User: What is the target, and where does this 72-residue minibinder sit on it?

Target: MNDATEQDKPIHAPSATPASASAVEPSMLELLVCPLTKTTLYFDRDAQELVSEQAGLAFPIRQGIPILLVEEARRV

Starting binder: SPRLRAAVARLERRLGGSLEEIREGYEEVIRELPPGSPYANFAKGVIEQSDDLEVLRQNAKVLIIMLKNMLQ

Structure prediction before any mutation:
Amino acid sequence: MNDATEQDKPIHAPSATPASASAVEPSMLELLVCPLTKTTLYFDRDAQELVSEQAGLAFPIRQGIPILLVEEARRV
Amino acid sequence: SPRLRAAVARLERRLGGSLEEIREGYEEVIRELPPGSPYANFAKGVIEQSDDLEVLRQNAKVLIIMLKNMLQ
Repeated sequence: MNDATEQDKPIHAPSATPASASAVEPSMLELLVCPLTKTTLYFDRDAQELVSEQAGLAFPIRQGIPILLVEEARRV
Repeated sequence: SPRLRAAVARLERRLGGSLEEIREGYEEVIRELPPGSPYANFAKGVIEQSDDLEVLRQNAKVLIIMLKNMLQ
């Protein structure tokens, strides 16, 4: 069976960006571990943040690199 | 940059090591990066915010991937 079900392009990758200089893949960012809670993080593309739901913190991503410092994090 | 590549390789070999061995690997990588660069700040943030071996080990795996992509 293929993608006939409109559902959802299940693992349909978005188009590759050929000109990317040093893009960090969002799925790799979600492999990071919160330094406070030892849990994985959720990437919020619109906010450009990595959210630790257990810590109640959103860590910023600057220039594609996350900043895992509590003093830089936004409270959620 | 051969020095950074060597530091990355040493960190990678230390992933199964003790907390102190992984910390040394992070510090070697940090020394080979421009001060204040985003990668240096990421690595410093990890080791300054946590003494947990699994936190350091898992985030080192990601750091290694990011640095290898940068170096290619």

Advisor: It is the bacterial UPF0434 protein EVA88_01290. The site is largely hydrophobic, including helical Met28 and Leu31 and loop residues Leu32 to Lys38 and Ile65 to Leu69. The binder faces it with helices 3 and 4. All structures and binding effects here are computed, not measured. Each round mutates the template, the best design so far.

User: What does binder Asn59 to Val do? The asparagine touches target Leu32 and hydrogen-bonds to Val33's backbone.

Advisor: It ranks far worse, with no reliable pose. Valine's side chain cannot make that bond, which may anchor the helix.

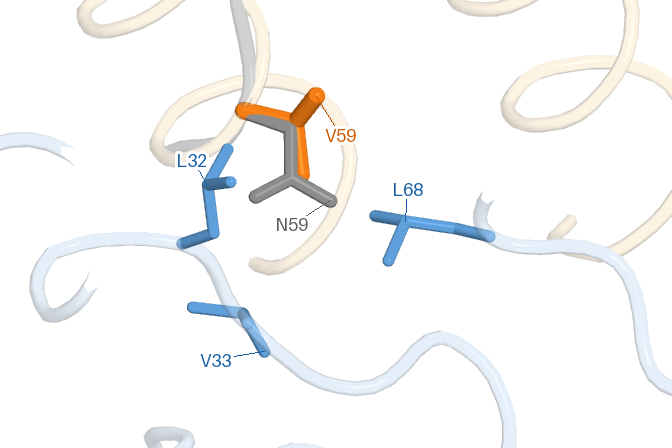
Asn59 to Val near Leu32 and Val33, overlaid on the template pose, with old side chains gray, new ones orange and target residues blue. Dashes in these pictures mark polar contacts in a single prediction; the text counts only contacts that most of the models share.

User: And Asn59 to Tyr, with Asp52 to Ala and Val55 to Ile? Asp52 salt-bridges target Lys38, while Val55 touches Pro35 and Lys38.

Advisor: The set is predicted to be very damaging, leaving placement uncertain. Losing the asparagine might suffice, but the salt bridge goes too.

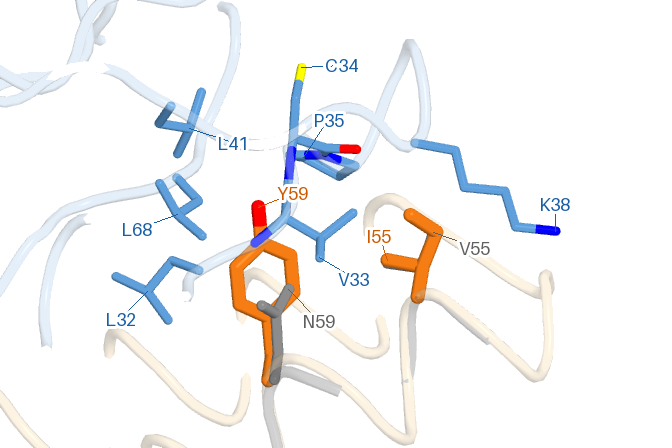
Asn59 to Tyr and Val55 to Ile near Val33 and Pro35, overlaid on the template pose.

User: Binder Val62 rests against target Met28, Leu31 and Leu32. What about Val62 to Leu?

Advisor: That ranks worse, without a dependable pose. Leucine is also hydrophobic, so its shape may be the problem.

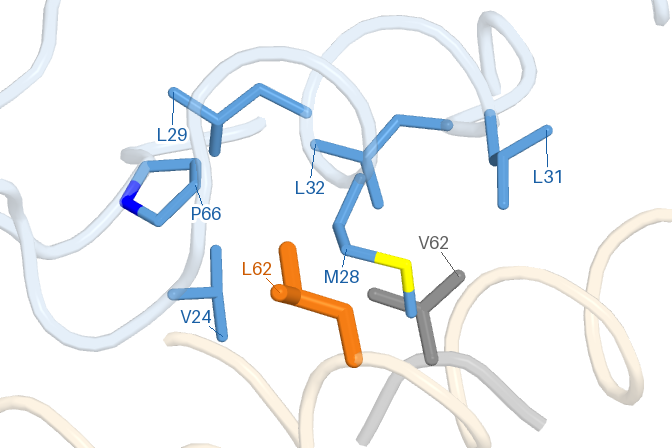
Val62 to Leu beside Met28, Leu31 and Leu32.

User: Suppose those contact residues change together: Val55 to Thr, Asn59 to Gln and Val62 to Ile?

Advisor: The variant ranks far worse and finds no convincing pose. Glutamine's longer reach could misplace the amide, though no mutation is isolated.

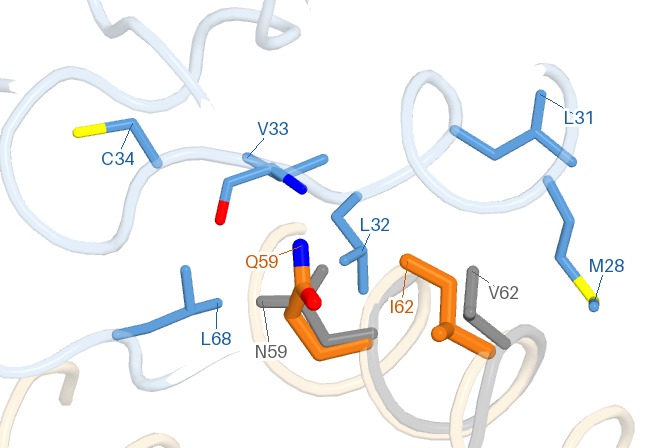
Val62 to Ile and Asn59 to Gln near Leu32 and Val33, overlaid on the template pose.

User: How does Gln49 to Tyr fare? This helix 3 glutamine touches target Pro35 and Leu69.

Advisor: It is predicted to be advantageous and becomes the template. Tyrosine keeps both contacts, adds Leu36 and Val70, and hydrogen-bonds to Glu71 and Val70's backbone. Binder Asn41 also gains target Ile67 and Leu69. A ring with a polar tip seems suited to this hydrophobic patch and its polar edge.

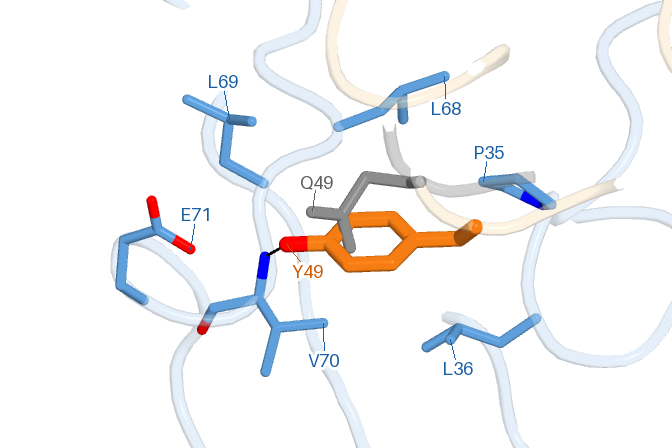
Gln49 to Tyr among Pro35, Leu36, Val70 and Glu71.

User: Next come Phe42 to Val, Asp52 to Asn and Met66 to Val. Phe42 contacts target Leu32, Pro66 and Leu68, Asp52 pairs with Lys38, and Met66 meets target Val24 and Ile65.

Advisor: Together they rank far worse, with no trustworthy pose. Two hydrophobic side chains shrink and a charge disappears; any of these could contribute.

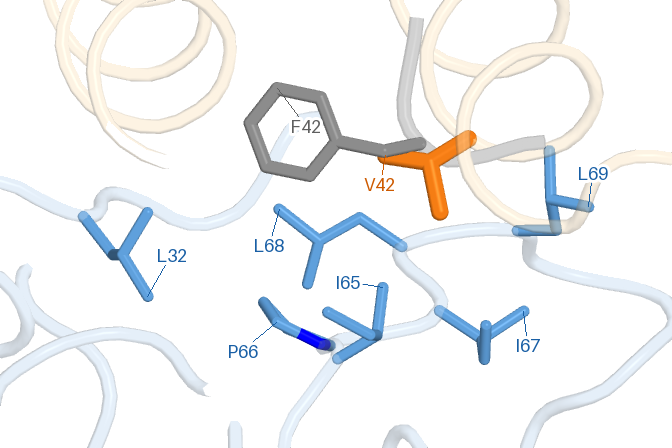
Phe42 to Val near Leu32, Pro66 and Leu68.

User: What about Leu53 to Pro, Val62 to Ile and Asn69 to Arg, all in helix 4? Only Val62 has steady contacts, currently target Met28 and Leu32.

Advisor: This ranks far better, and all three carry forward. Ile62 reaches Leu31 as well, Arg69 salt-bridges target Glu25 and hydrogen-bonds to Ala23's backbone, and Pro53 makes no lasting contact. Fuller packing and charge pairing plausibly help, but the credit cannot be divided. Ile62's earlier poor showing may reflect its companion mutations.

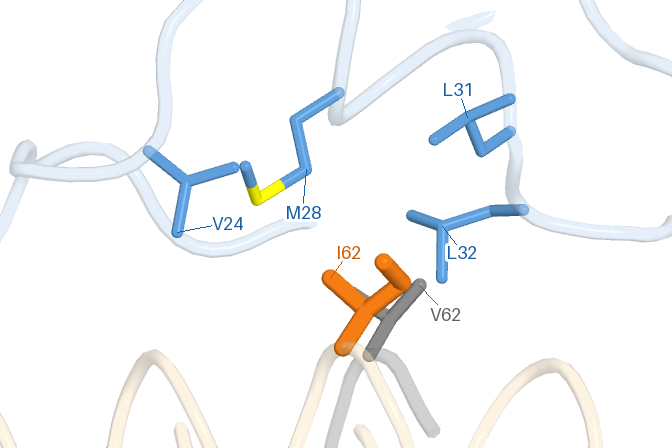
Val62 to Ile beside Met28, Leu31 and Leu32.

User: Binder Ser50 sits in a loop against target Pro35. What happens with Ser50 to Gln?

Advisor: The mutation is predicted to be very damaging, and the pose becomes uncertain. There may be little room for a longer side chain.

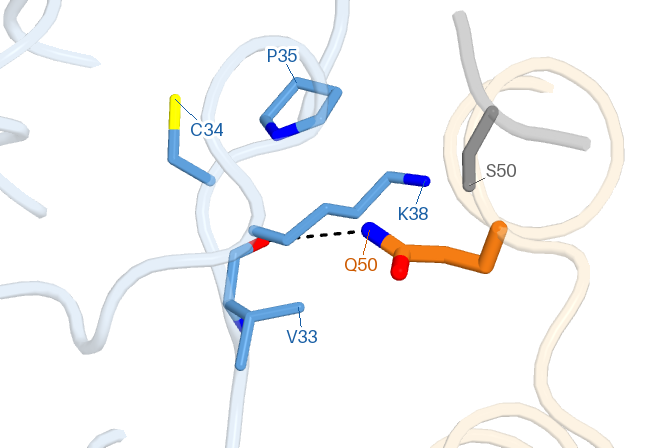
Ser50 to Gln near Pro35 and Lys38.

User: And Ser50 to Glu, with Pro38 to Glu and Gly45 to Asn? Pro38 touches target Ile65; Gly45 only grazes Pro35, Leu68 and Leu69.

Advisor: They rank far worse, with no settled pose. Crowding at position 50 would fit, as would placing polar groups against hydrophobic surface.

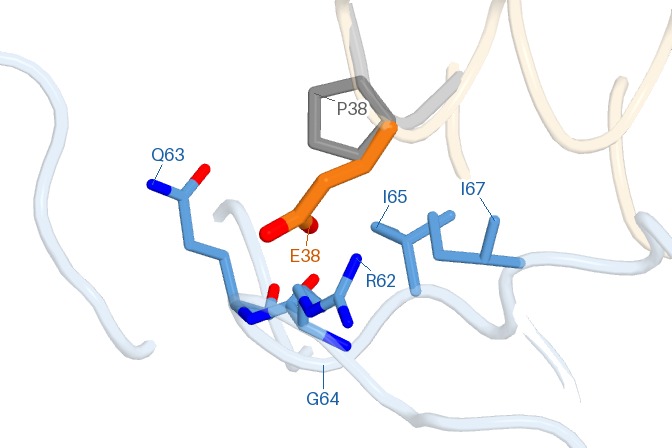
Pro38 to Glu near Gln63 and Ile65, overlaid on the template pose.

User: Binder Leu63, in helix 4, has no steady target contact. Does Leu63 to Phe matter?

Advisor: It ranks better and joins the template. Phenylalanine also stays off the target, so contacts do not explain the gain; packing within the binder might.

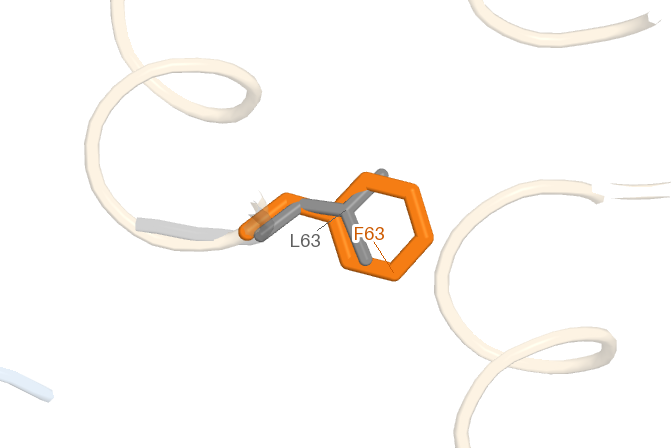
Leu63 to Phe, with no target residue close enough to draw.

User: What of Tyr39 to Arg, where the helix 3 tyrosine leans on target Ile65?

Advisor: It is predicted to be tolerated, ranking about level, so the template stays. Arginine keeps Ile65, salt-bridges target Asp8 and hydrogen-bonds to Ser22. Perhaps these bonds are too exposed to water to add much.

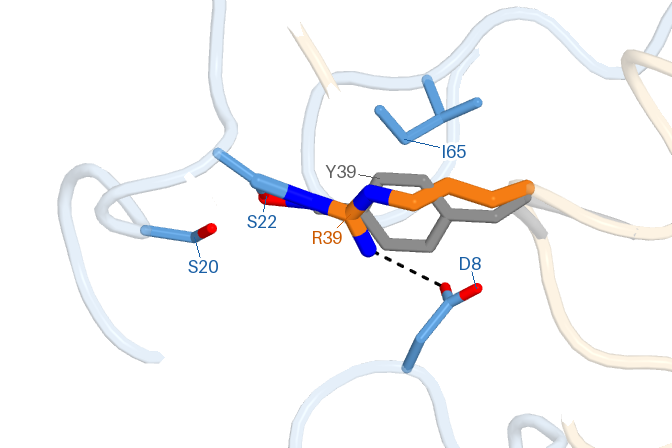
Tyr39 to Arg near Asp8, Ser22 and Ile65, with the old binder overlaid on the new pose.

User: Val46, in helix 3, only brushes target Pro35 and Leu68. How about Val46 to Leu?

Advisor: It ranks worse, although leucine now packs against Leu68. The extra bulk may disturb the surrounding fit.

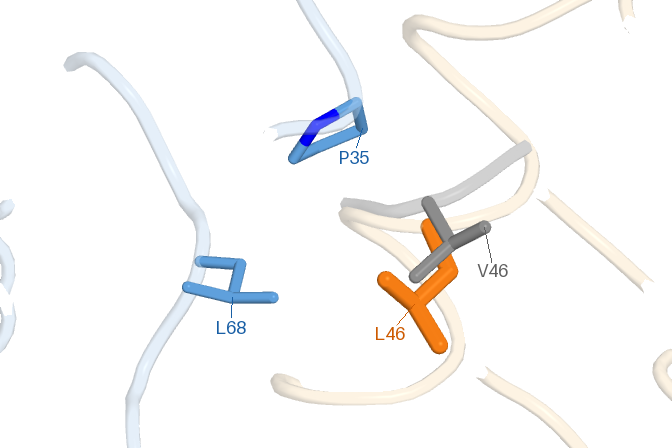
Val46 to Leu beside Pro35 and Leu68.

User: What follows from Ser50 to Pro, Val55 to Leu and Arg69 to Phe? In the template, Ser50 touches target Pro35, Val55 meets Val33 and Lys38, and Arg69 contacts Val24 and Glu25.

Advisor: The combination is predicted to be damaging. Leu55 adds Pro35, but Pro50 loses it, and Phe69 touches Ala23 with no salt bridge. Binder Tyr49 also loses Leu69 and both hydrogen bonds. The missing polar contacts may explain the drop, though no single mutation can be blamed.

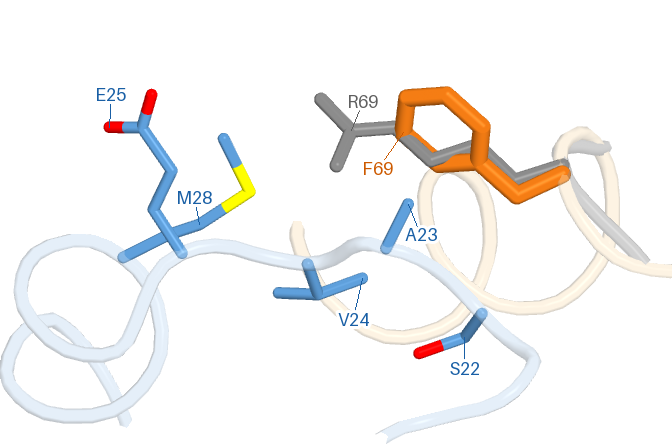
Arg69 to Phe near Ala23, Val24 and Glu25.

User: And Glu48 to Met? This helix 3 glutamate scarcely reaches target Leu69.

Advisor: The ranking is essentially unchanged, and Glu48 stays. Methionine is just as marginal a contact, suggesting a peripheral position.

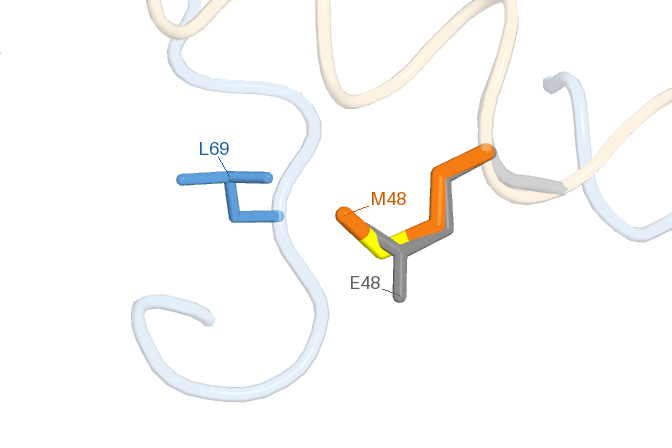
Glu48 to Met near Leu69, with the old binder overlaid on the new pose.

User: Consider Val46 to Tyr, Ile62 to Leu and Met66 to Phe. Val46 skims target Pro35 and Leu68, Ile62 covers Met28, Leu31 and Leu32, and Met66 touches Val24 and Ile65.

Advisor: These rank far worse. Tyr46 packs against Pro35 and Leu68 and hydrogen-bonds to Val33's backbone, while Phe66 trades Val24 for Pro66. Leu62 loses Leu31, and binder Ser50 and Gln58 lose their target contacts, including Gln58's bond to Leu31's backbone. Added bulk may displace the binder.

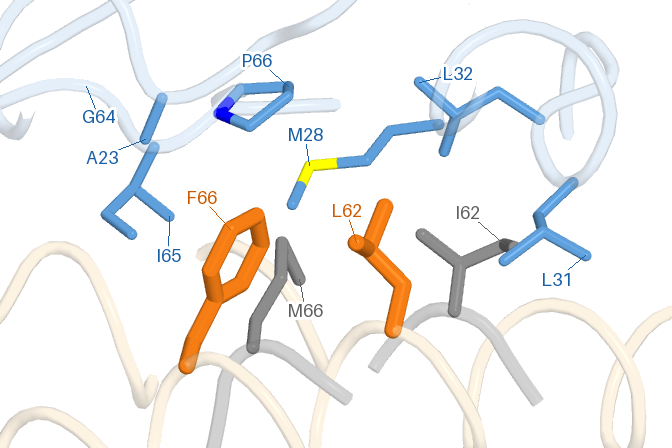
Met66 to Phe and Ile62 to Leu near Met28, Leu32 and Pro66.

User: What does Tyr39 to Leu do to the contact with target Ile65?

Advisor: It is predicted to be tolerated, with no clear gain, so tyrosine remains. Leucine keeps Ile65, and binder Met66 and Met70 pick up target Ser22. Apparently several side chains can cover Ile65.

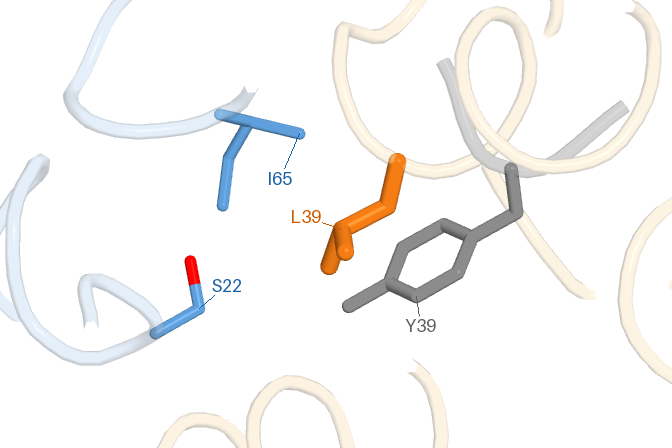
Tyr39 to Leu near Ser22 and Ile65.

User: Which design is best overall?

Advisor: The one carrying Gln49 to Tyr, Leu53 to Pro, Val62 to Ile, Leu63 to Phe and Asn69 to Arg. It ranks far better than the start, with a confidently predicted interface.

Final binder: SPRLRAAVARLERRLGGSLEEIREGYEEVIRELPPGSPYANFAKGVIEYSDDPEVLRQNAKIFIIMLKRMLQ

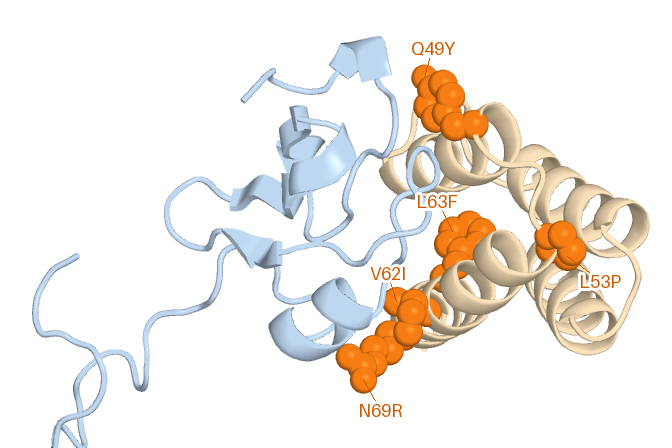
The final complex, with the target pale blue, the binder pale orange and side chains that differ from the start as orange spheres.

User: What does this target want from a binder?

Advisor: The predictions favor close hydrophobic packing with well-placed polar anchors. Binder Asn59 bonds to target Val33's backbone, and Tyr49 covers Pro35 and Leu36 while bonding to Val70 and Glu71. Both are supported by single mutations, as is Phe63 away from the interface.

Less directly, they favor an aromatic at binder 42 against target Leu32, Pro66 and Leu68, a beta-branched side chain at 62 against Met28, Leu31 and Leu32, and methionine at 66. Gln58 adds a backbone bond, while Asp52 and Arg69 complement target Lys38 and Glu25. Binder positions 39 and 48 accept the alternatives tried.

The predictions argue against replacing Asn59, enlarging Ser50 or Val46, and putting leucine at 62. Extra contacts alone do not guarantee a better ranking.